Scientist: The target is a DUF5333 family protein from an unclassified Shimia: MKLRFVFAVGLGVVSIGSPALAQSKYDVFVGQYMAAAHVVTNCDEFTVSSAQEAGTIAKTQEGLRRQKVLKSLFYGKTAWLNAQGDSTLSERGVDPKNTKKICRFGRAVVGTDDAIGRFLGKK

The starting nanobody, numbered sequentially along its chain, is: QVQLQESGGGLVQAGGSLRLSCAVSGINIKFYIMYWYRQAPGKQRELVAIIIVQTSTIYADSAKGRFTISRDNTKNTVYLQMDNLKPEDTAVYYCNAESTYGNYWGQGTQVTVSS

Modelled complex:
Amino acid sequence: MKLRFVFAVGLGVVSIGSPALAQSKYDVFVGQYMAAAHVVTNCDEFTVSSAQEAGTIAKTQEGLRRQKVLKSLFYGKTAWLNAQGDSTLSERGVDPKNTKKICRFGRAVVGTDDAIGRFLGKK
Amino acid sequence: QVQLQESGGGLVQAGGSLRLSCAVSGINIKFYIMYWYRQAPGKQRELVAIIIVQTSTIYADSAKGRFTISRDNTKNTVYLQMDNLKPEDTAVYYCNAESTYGNYWGQGTQVTVSS
């Protein structure tokens, strides 16, 4: 039995063994980008795509509206943005508080078509 | 005690440039999303620019192509370079640092753009 629980109303949400609510495809994409931002914050060897480049990736790879992604990043509450990123890393088995695991994950996905790794580059 | 101190405002003629600084103490800005807001007389405060991490920046439509947000983590300082200033840019400008651990505001710096 698989349970996921997400609240996405401008506040950060932590999944604590609760049933998952359906996420919009925009929330999923924003979480992937914010996960990459978190990797770069904690691991100095990487760069992250600009928000504009992320918007282009959203359009070309996911069929999402570029402007809606940019508005989510621009107007999204910080607690919510960070929660989306942390949740995305946690779903990949990466503790967002564990710098060693974060950097190891970054090295594993940089330069690939991974959902998070596509936003990462090497310095 | 967390403090955000804006500086670099002043009076400038239209077409001119200003560089605002926000010196931060008490937190490490590396772990915060940094914002510039502004508030003109009789108007609501509006978001002008955000820097999420490194060079990941987003701007309000009114600022695109003219303003640049940046940060220097070694000086724990955030900047707003404002070029080709217009009278409509006249406002008090505020820096803001936010994370899951806190939300902090500066006192603001006045920017006045004359014709």
């Amino acid at each position: 039995m698989k349970l996921r629980f997400v609240f996405a109303v401008g506040l950060g949400v932590v999944s604590i063994g609760s049933p998952a609510l359906a996420q919009s495809k925009y929330d999923v994409f924003v979480g992937q980008y914010m996960a990459a931002a978190h990797v770069v914050t904690n691991c100095d060897e990487f760069t992250v795509s600009s928000a504009q480049e992320a918007g282009t990736i959203a359009k070309t790879q996911e069929g999402l509206r570029r402007q809606k992604v940019l508005k989510s990043l621009f107007y999204g509450k910080t607690a919510w943005l960070n929660a989306q990123g942390d949740s995305t890393l946690s779903e990949r088995g990466v503790d967002p508080k564990n710098t060693k695991k974060i950097c190891r994950f970054g090295r594993a996905v940089v330069g690939t078509d991974d959902a998070i790794g596509r936003f990462l580059g090497k310095k | 005690q967390v403090q955000l101190q804006e500086s670099g405002g002043g009076l400038v003629q239209a077409g001119g440039s200003l560089r605002l600084s926000c010196a931060v103490s008490g937190i490490n800005i590396k772990f915060y999303i940094m914002y510039w807001y502004r508030q003109a007389p009789g108007k609501q405060r509006e978001l002008v620019a955000i820097i999420i991490v490194q060079t990941s920046t987003i701007y309000a439509d009114s600022a695109k192509g003219r303003f640049t947000i940046s940060r220097d983590n070694t000086k724990n300082t955030v900047y707003l370079q404002m070029d080709n200033l217009k009278p409509e840019d006249t406002a008090v400008y505020y820096c803001n640092a936010e994370s899951t651990y806190g939300n902090y505001w500066g006192q603001g710096t006045q920017v006045t753009v004359s014709s």

Colleague: None of these binders has been made or tested; all structures and binding effects are predictions.

Scientist: The binder's I58, in CDR2, rests against target A51, L73 and F74. Does I58K make a better or a worse binder?

Colleague: A far worse one, by prediction, with no dependable placement on the target. Lysine probably puts a charge where those nonpolar side chains cannot compensate for its lost water.

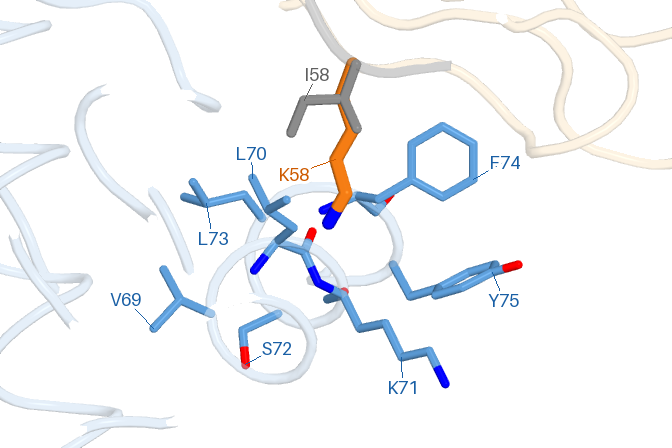
I58K overlaid on the earlier pose near target L70, L73 and F74, with the old side chain gray, the new one orange and target residues blue. Only one of the repeated predictions is pictured each time, with dashes for its possible hydrogen bonds; the text counts only contacts that most of the models share.

Scientist: Also in CDR2, I52 packs against the target's M34 and L73. Give me a call on I52F: keep or cut?

Colleague: Cut; predicted binding worsens sharply, and the docking becomes uncertain. Phenylalanine is still hydrophobic, so I suspect its rigid ring is too large for the space isoleucine fills.

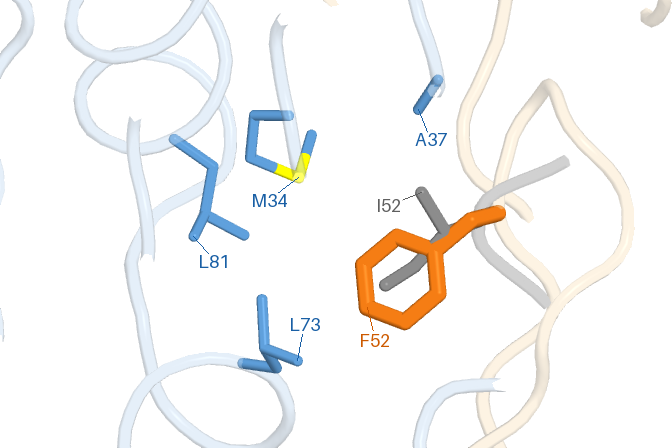
I52F overlaid on the earlier pose, with target M34, A37, L73 and L81.

Scientist: Our Q54 touches target V40 and hydrogen-bonds to the backbone of F46 and V48 in a target strand. Does Q54Y strengthen the hold?

Colleague: No, modelled binding gets much weaker, and no reliable complex emerges. Glutamine's amide can both donate and accept hydrogen bonds along an exposed backbone, and the bulkier tyrosine probably cannot match that geometry.

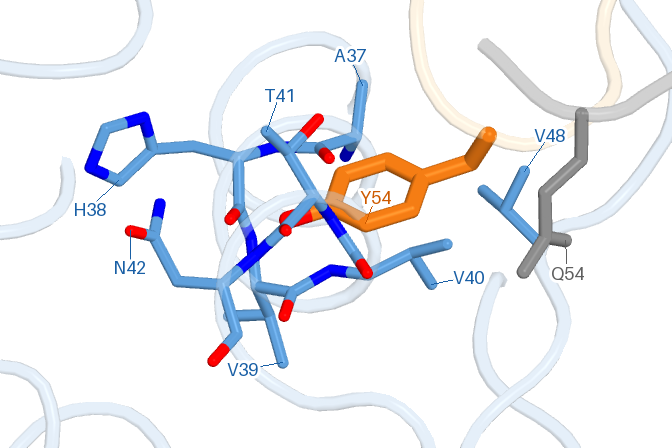
Q54Y overlaid on the earlier pose, with target residues A37 through N42 and V48.

Scientist: The binder's Y59, in CDR2, only grazes target F74. Is Y59Q bad news?

Colleague: Yes, predicted binding suffers badly, and the binder's position is left unresolved. Such a faint contact doesn't explain so large a loss.

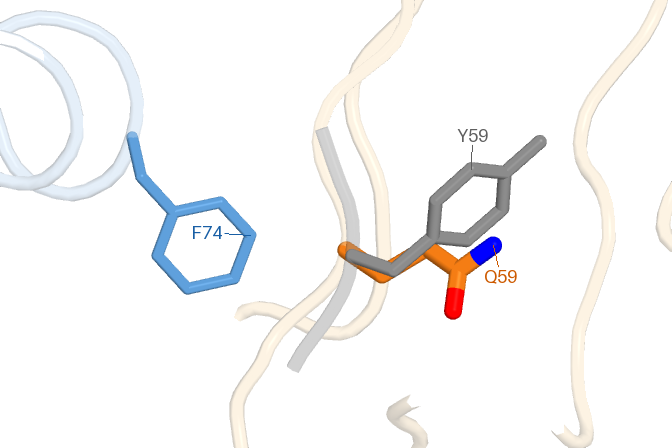
Y59Q shown with target F74.

Scientist: Say we make I58E, changing the isoleucine that meets target A51, L73 and F74. Gain, loss or no real change?

Colleague: A large computed loss, with no trustworthy binding mode. Both charges fare badly here, which suggests this patch needs a nonpolar partner. The starting design remains the incumbent.

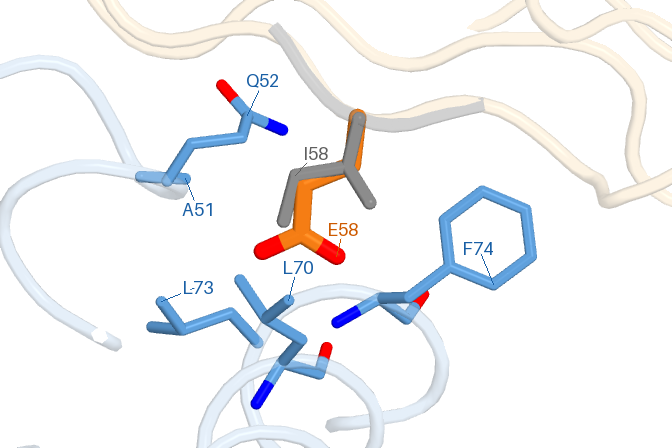
I58E overlaid on the earlier pose, with target A51, Q52, L70, L73 and F74.

Scientist: The binder's own M34, in CDR1, makes no lasting contact with the target. What consequence does M34A have?

Colleague: Predicted binding becomes stronger, and this variant is the new incumbent. The alanine makes no lasting contact either, so the interface offers no direct explanation. This position usually points into a nanobody's core, and a smaller side chain might let the neighboring loops settle differently.

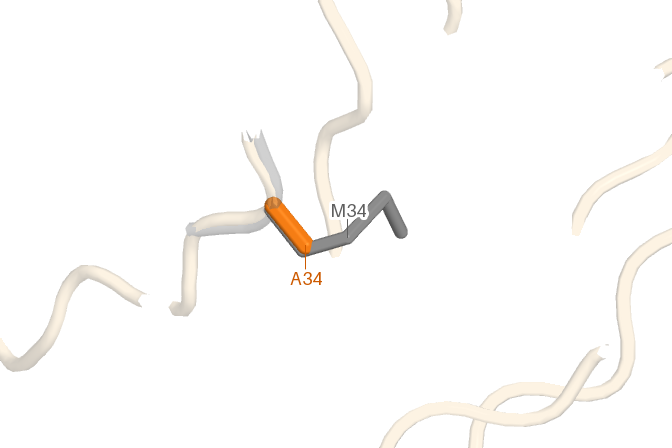
M34A in the binder, with no target residue near enough to be drawn.

Scientist: Next door, our I33 leans on target T78. With M34A in place, does I33L give a better or a worse binder?

Colleague: Neither; it is predicted to stay comparable, so we retain isoleucine. Leucine also packs against T78, and that contact apparently accepts either branching pattern in a hydrophobe of this size.

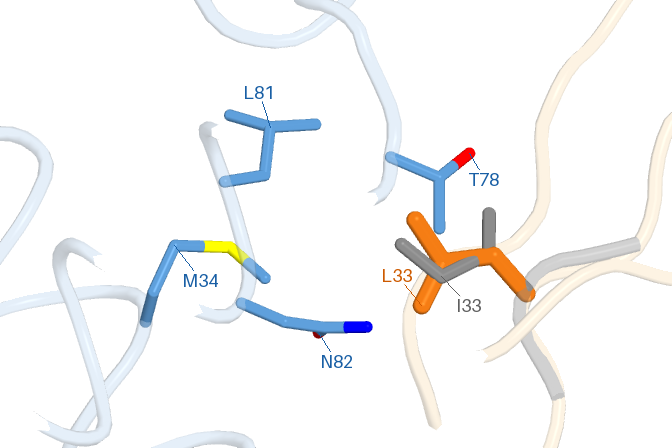
I33L with target M34, T78, L81 and N82.

Scientist: In CDR3, E98 also lies against target T78. Your call on E98A?

Colleague: Keep; predicted binding improves, making M34A/E98A the incumbent. Alanine preserves the T78 contact. The likely benefit is removing a carboxylate that was partly shielded from water without a positive partner on the target.

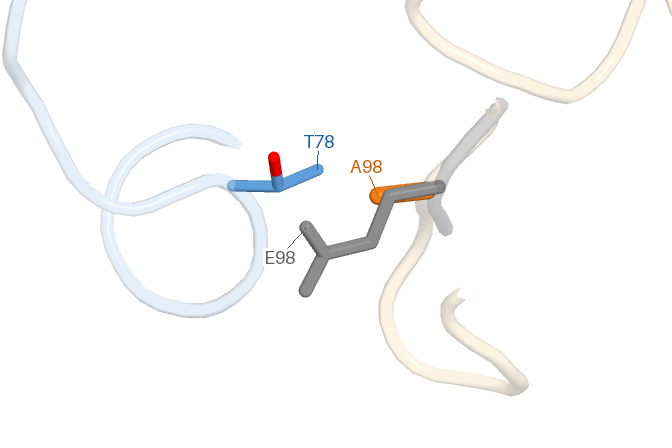
E98A beside target T78.

Scientist: Back in CDR2, S56 hydrogen-bonds to the target's Y33. Does S56G tighten the grip?

Colleague: No, modelled binding gets weaker. Glycine loses that bond and only brushes target Y33 and A51. Our I52 also loses target L73, and Q54 loses V40 and its bond to the F46 backbone.

Other contacts appear: our K30 forms a salt bridge with target D44, V53 reaches V40, and T55 bonds to the V48 backbone. They don't make up the difference. I infer that serine helps hold CDR2 in register, while flexible glycine lets it shift.

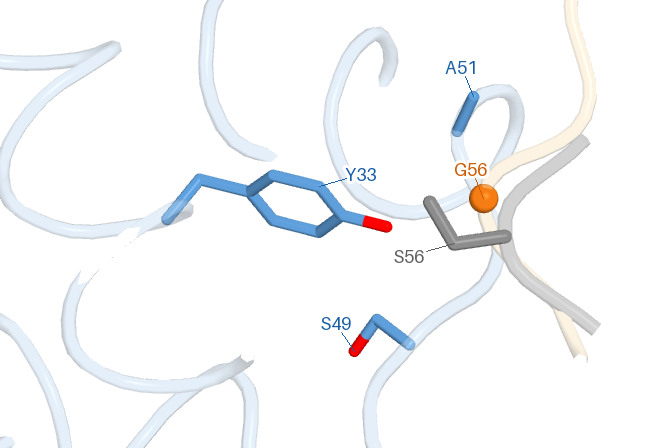
S56G with target Y33, S49 and A51.

Scientist: Is it bad news to replace that same serine, the partner of target Y33, through S56R?

Colleague: Yes, predicted binding falls steeply, with no convincing docked arrangement. Arginine is probably too long for this spot. Taken with glycine, that suggests a need for something small that can still hydrogen-bond.

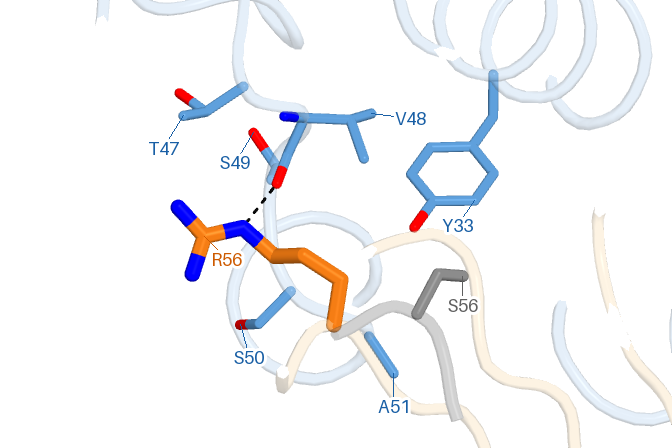
S56R with target Y33 and T47 through A51.

Scientist: The binder's S99, in CDR3, skims target T78 and N82. Say we introduce S99N: gain, loss or neither?

Colleague: No real change is predicted, and the incumbent stands. Asparagine skims the same two residues, apparently without putting its amide to use. Our K30 picks up the salt bridge to target D44, again with no net benefit.

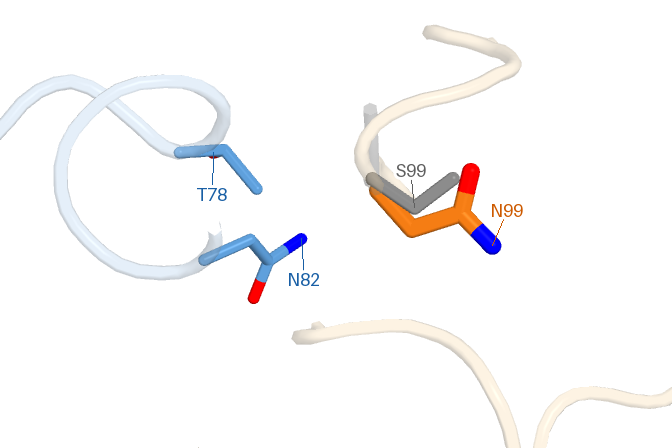
S99N with target T78 and N82.

Scientist: And what does S99G do, removing the side chain that brushes target T78 and N82?

Colleague: Computed binding is essentially unchanged, so serine stays. Glycine makes the same marginal contacts. With all three residues comparable, this side chain probably contributes little.

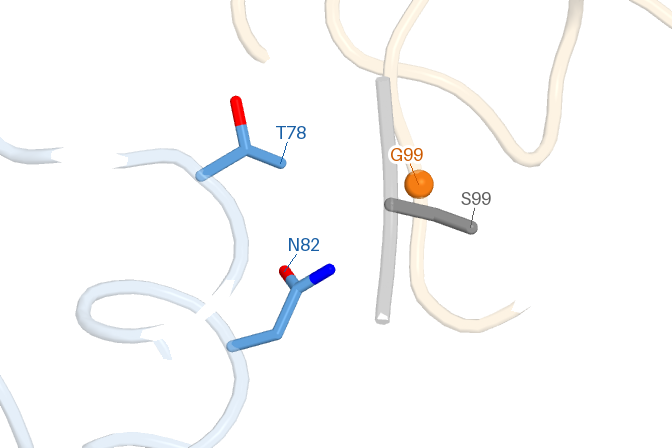
S99G with target T78 and N82.

Scientist: The incumbent's A98 sits against target T78. Is A98Q better or worse?

Colleague: Neither, in the predictions, and we stay with alanine. Glutamine keeps the packing and adds a hydrogen bond to T78, while our T100 gains one to target N82. Those bonds may only repay the cost of displacing water. Since glutamine is about glutamate's size, the drawback of E98 was likely its charge rather than its bulk.

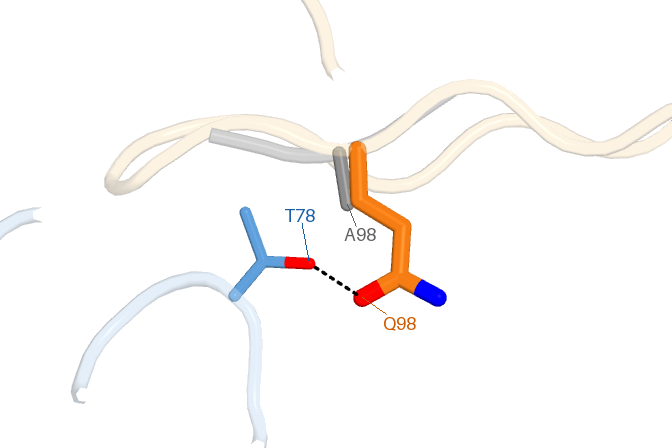
A98Q beside target T78.

Scientist: Our V53, in CDR2, nestles against A37 on a target helix. Keep or cut V53L?

Colleague: Cut; expected binding worsens greatly, and the model cannot seat the binder with any certainty. Valine against alanine suggests a close fit, with little room for leucine's longer reach.

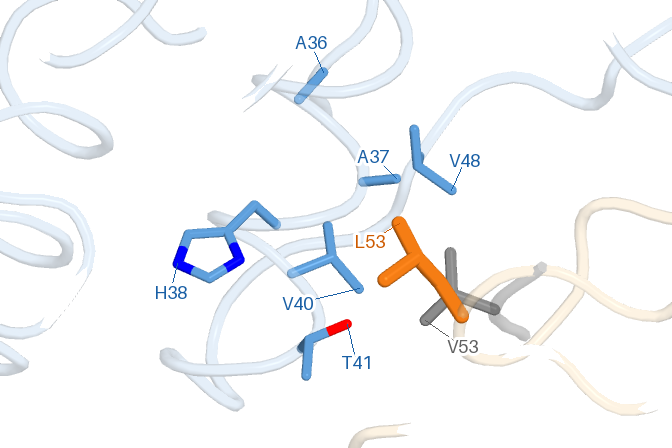
V53L overlaid on the earlier pose, with target A36, A37, H38, V40, T41 and V48.

Scientist: Does V53F, putting a ring where valine meets target A37, strengthen binding?

Colleague: No, it is predicted to be far weaker, again without a well-defined complex. Both larger hydrophobes do badly, so space is probably the limit.

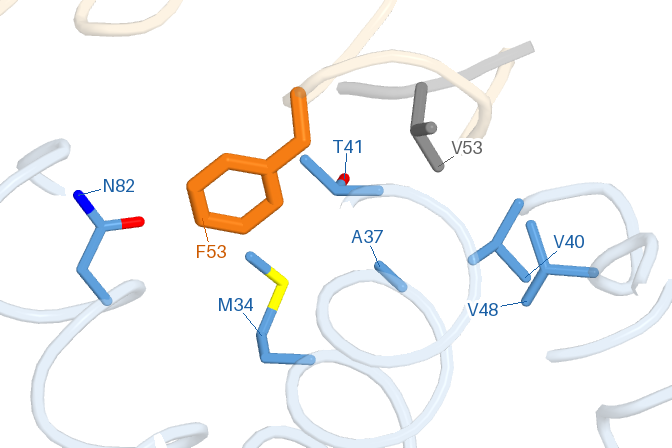
V53F with target M34, A37, V40, T41, V48 and N82.

Scientist: Return to our Y59 and its light touch on target F74. Is Y59E bad news?

Colleague: No, the prediction is neutral, and tyrosine stays. Glutamate grazes F74 too, and our I58 gains a contact with target L70. So the ring isn't essential in this incumbent. Y59Q was made before M34A/E98A, which makes the two hard to compare.

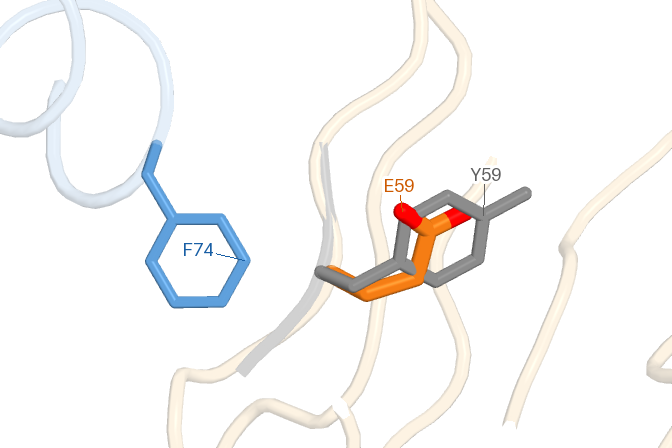
Y59E shown with target F74.

Scientist: Say we use Y59W at that glancing contact with target F74. Gain, loss or no real change?

Colleague: A heavy predicted loss, leaving the binding mode in doubt. Tryptophan might crowd its surroundings, but size cannot account for the glutamine result. The contacts give no single explanation for this position.

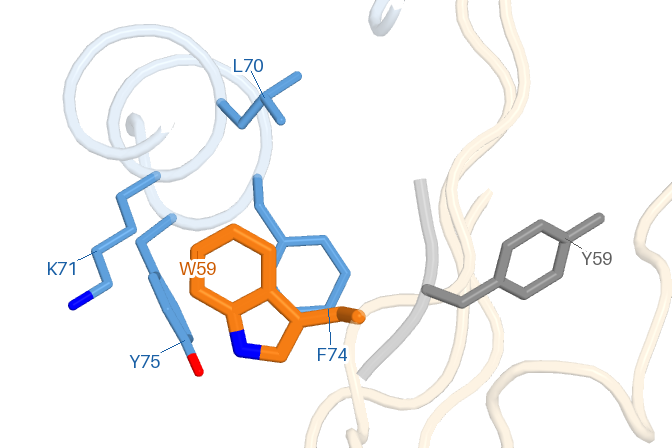
Y59W overlaid on the earlier pose, with target L70, K71, F74 and Y75.

Scientist: Which design comes out best overall?

Colleague: M34A/E98A, which is predicted to bind far better than the start and has a confidently modelled interface. Its sequence is: QVQLQESGGGLVQAGGSLRLSCAVSGINIKFYIAYWYRQAPGKQRELVAIIIVQTSTIYADSAKGRFTISRDNTKNTVYLQMDNLKPEDTAVYYCNAASTYGNYWGQGTQVTVSS

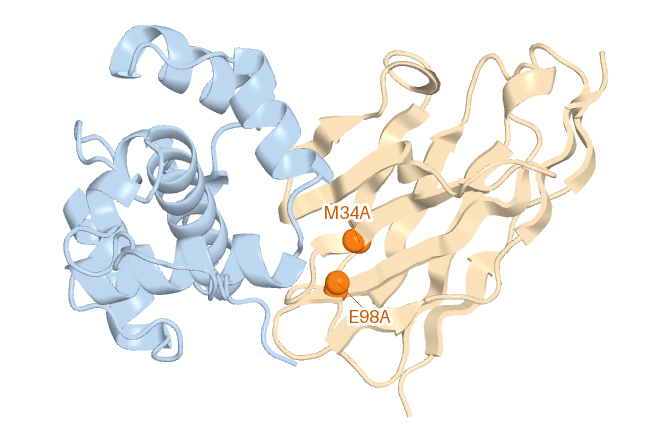
The whole final complex, with the target pale blue, the binder pale orange and the M34A/E98A side chains as orange spheres.

Scientist: What does this target want from a binder?

Colleague: The predictions favor a closely fitted CDR2 with modestly sized hydrophobes: I52 against target M34 and L73, V53 against A37, and I58 against A51, L73 and F74. Beside them they favor precise hydrogen bonding, from our Q54 to the target's F46 and V48 backbone and from S56 to Y33.

Further support comes from contacts that no variant changes directly. Our L47 and I50 cover target F74, F31 meets T41, Y35 bonds to T78, the T57 backbone bonds to Q52, and T100 rests on N82.

Around target T78, the models allow isoleucine or leucine at binder position 33 and prefer an uncharged residue at 98, either alanine or glutamine. Position 99 tolerates serine, asparagine or glycine. Away from the interface, alanine is favored over methionine at binder position 34.

The predictions argue against charge at 58, extra bulk at 52, 53, 54 or 56, and glycine at 56. Position 59 calls for caution despite its slight contact, and an added hydrogen bond or salt bridge is not in itself a sign of better predicted binding.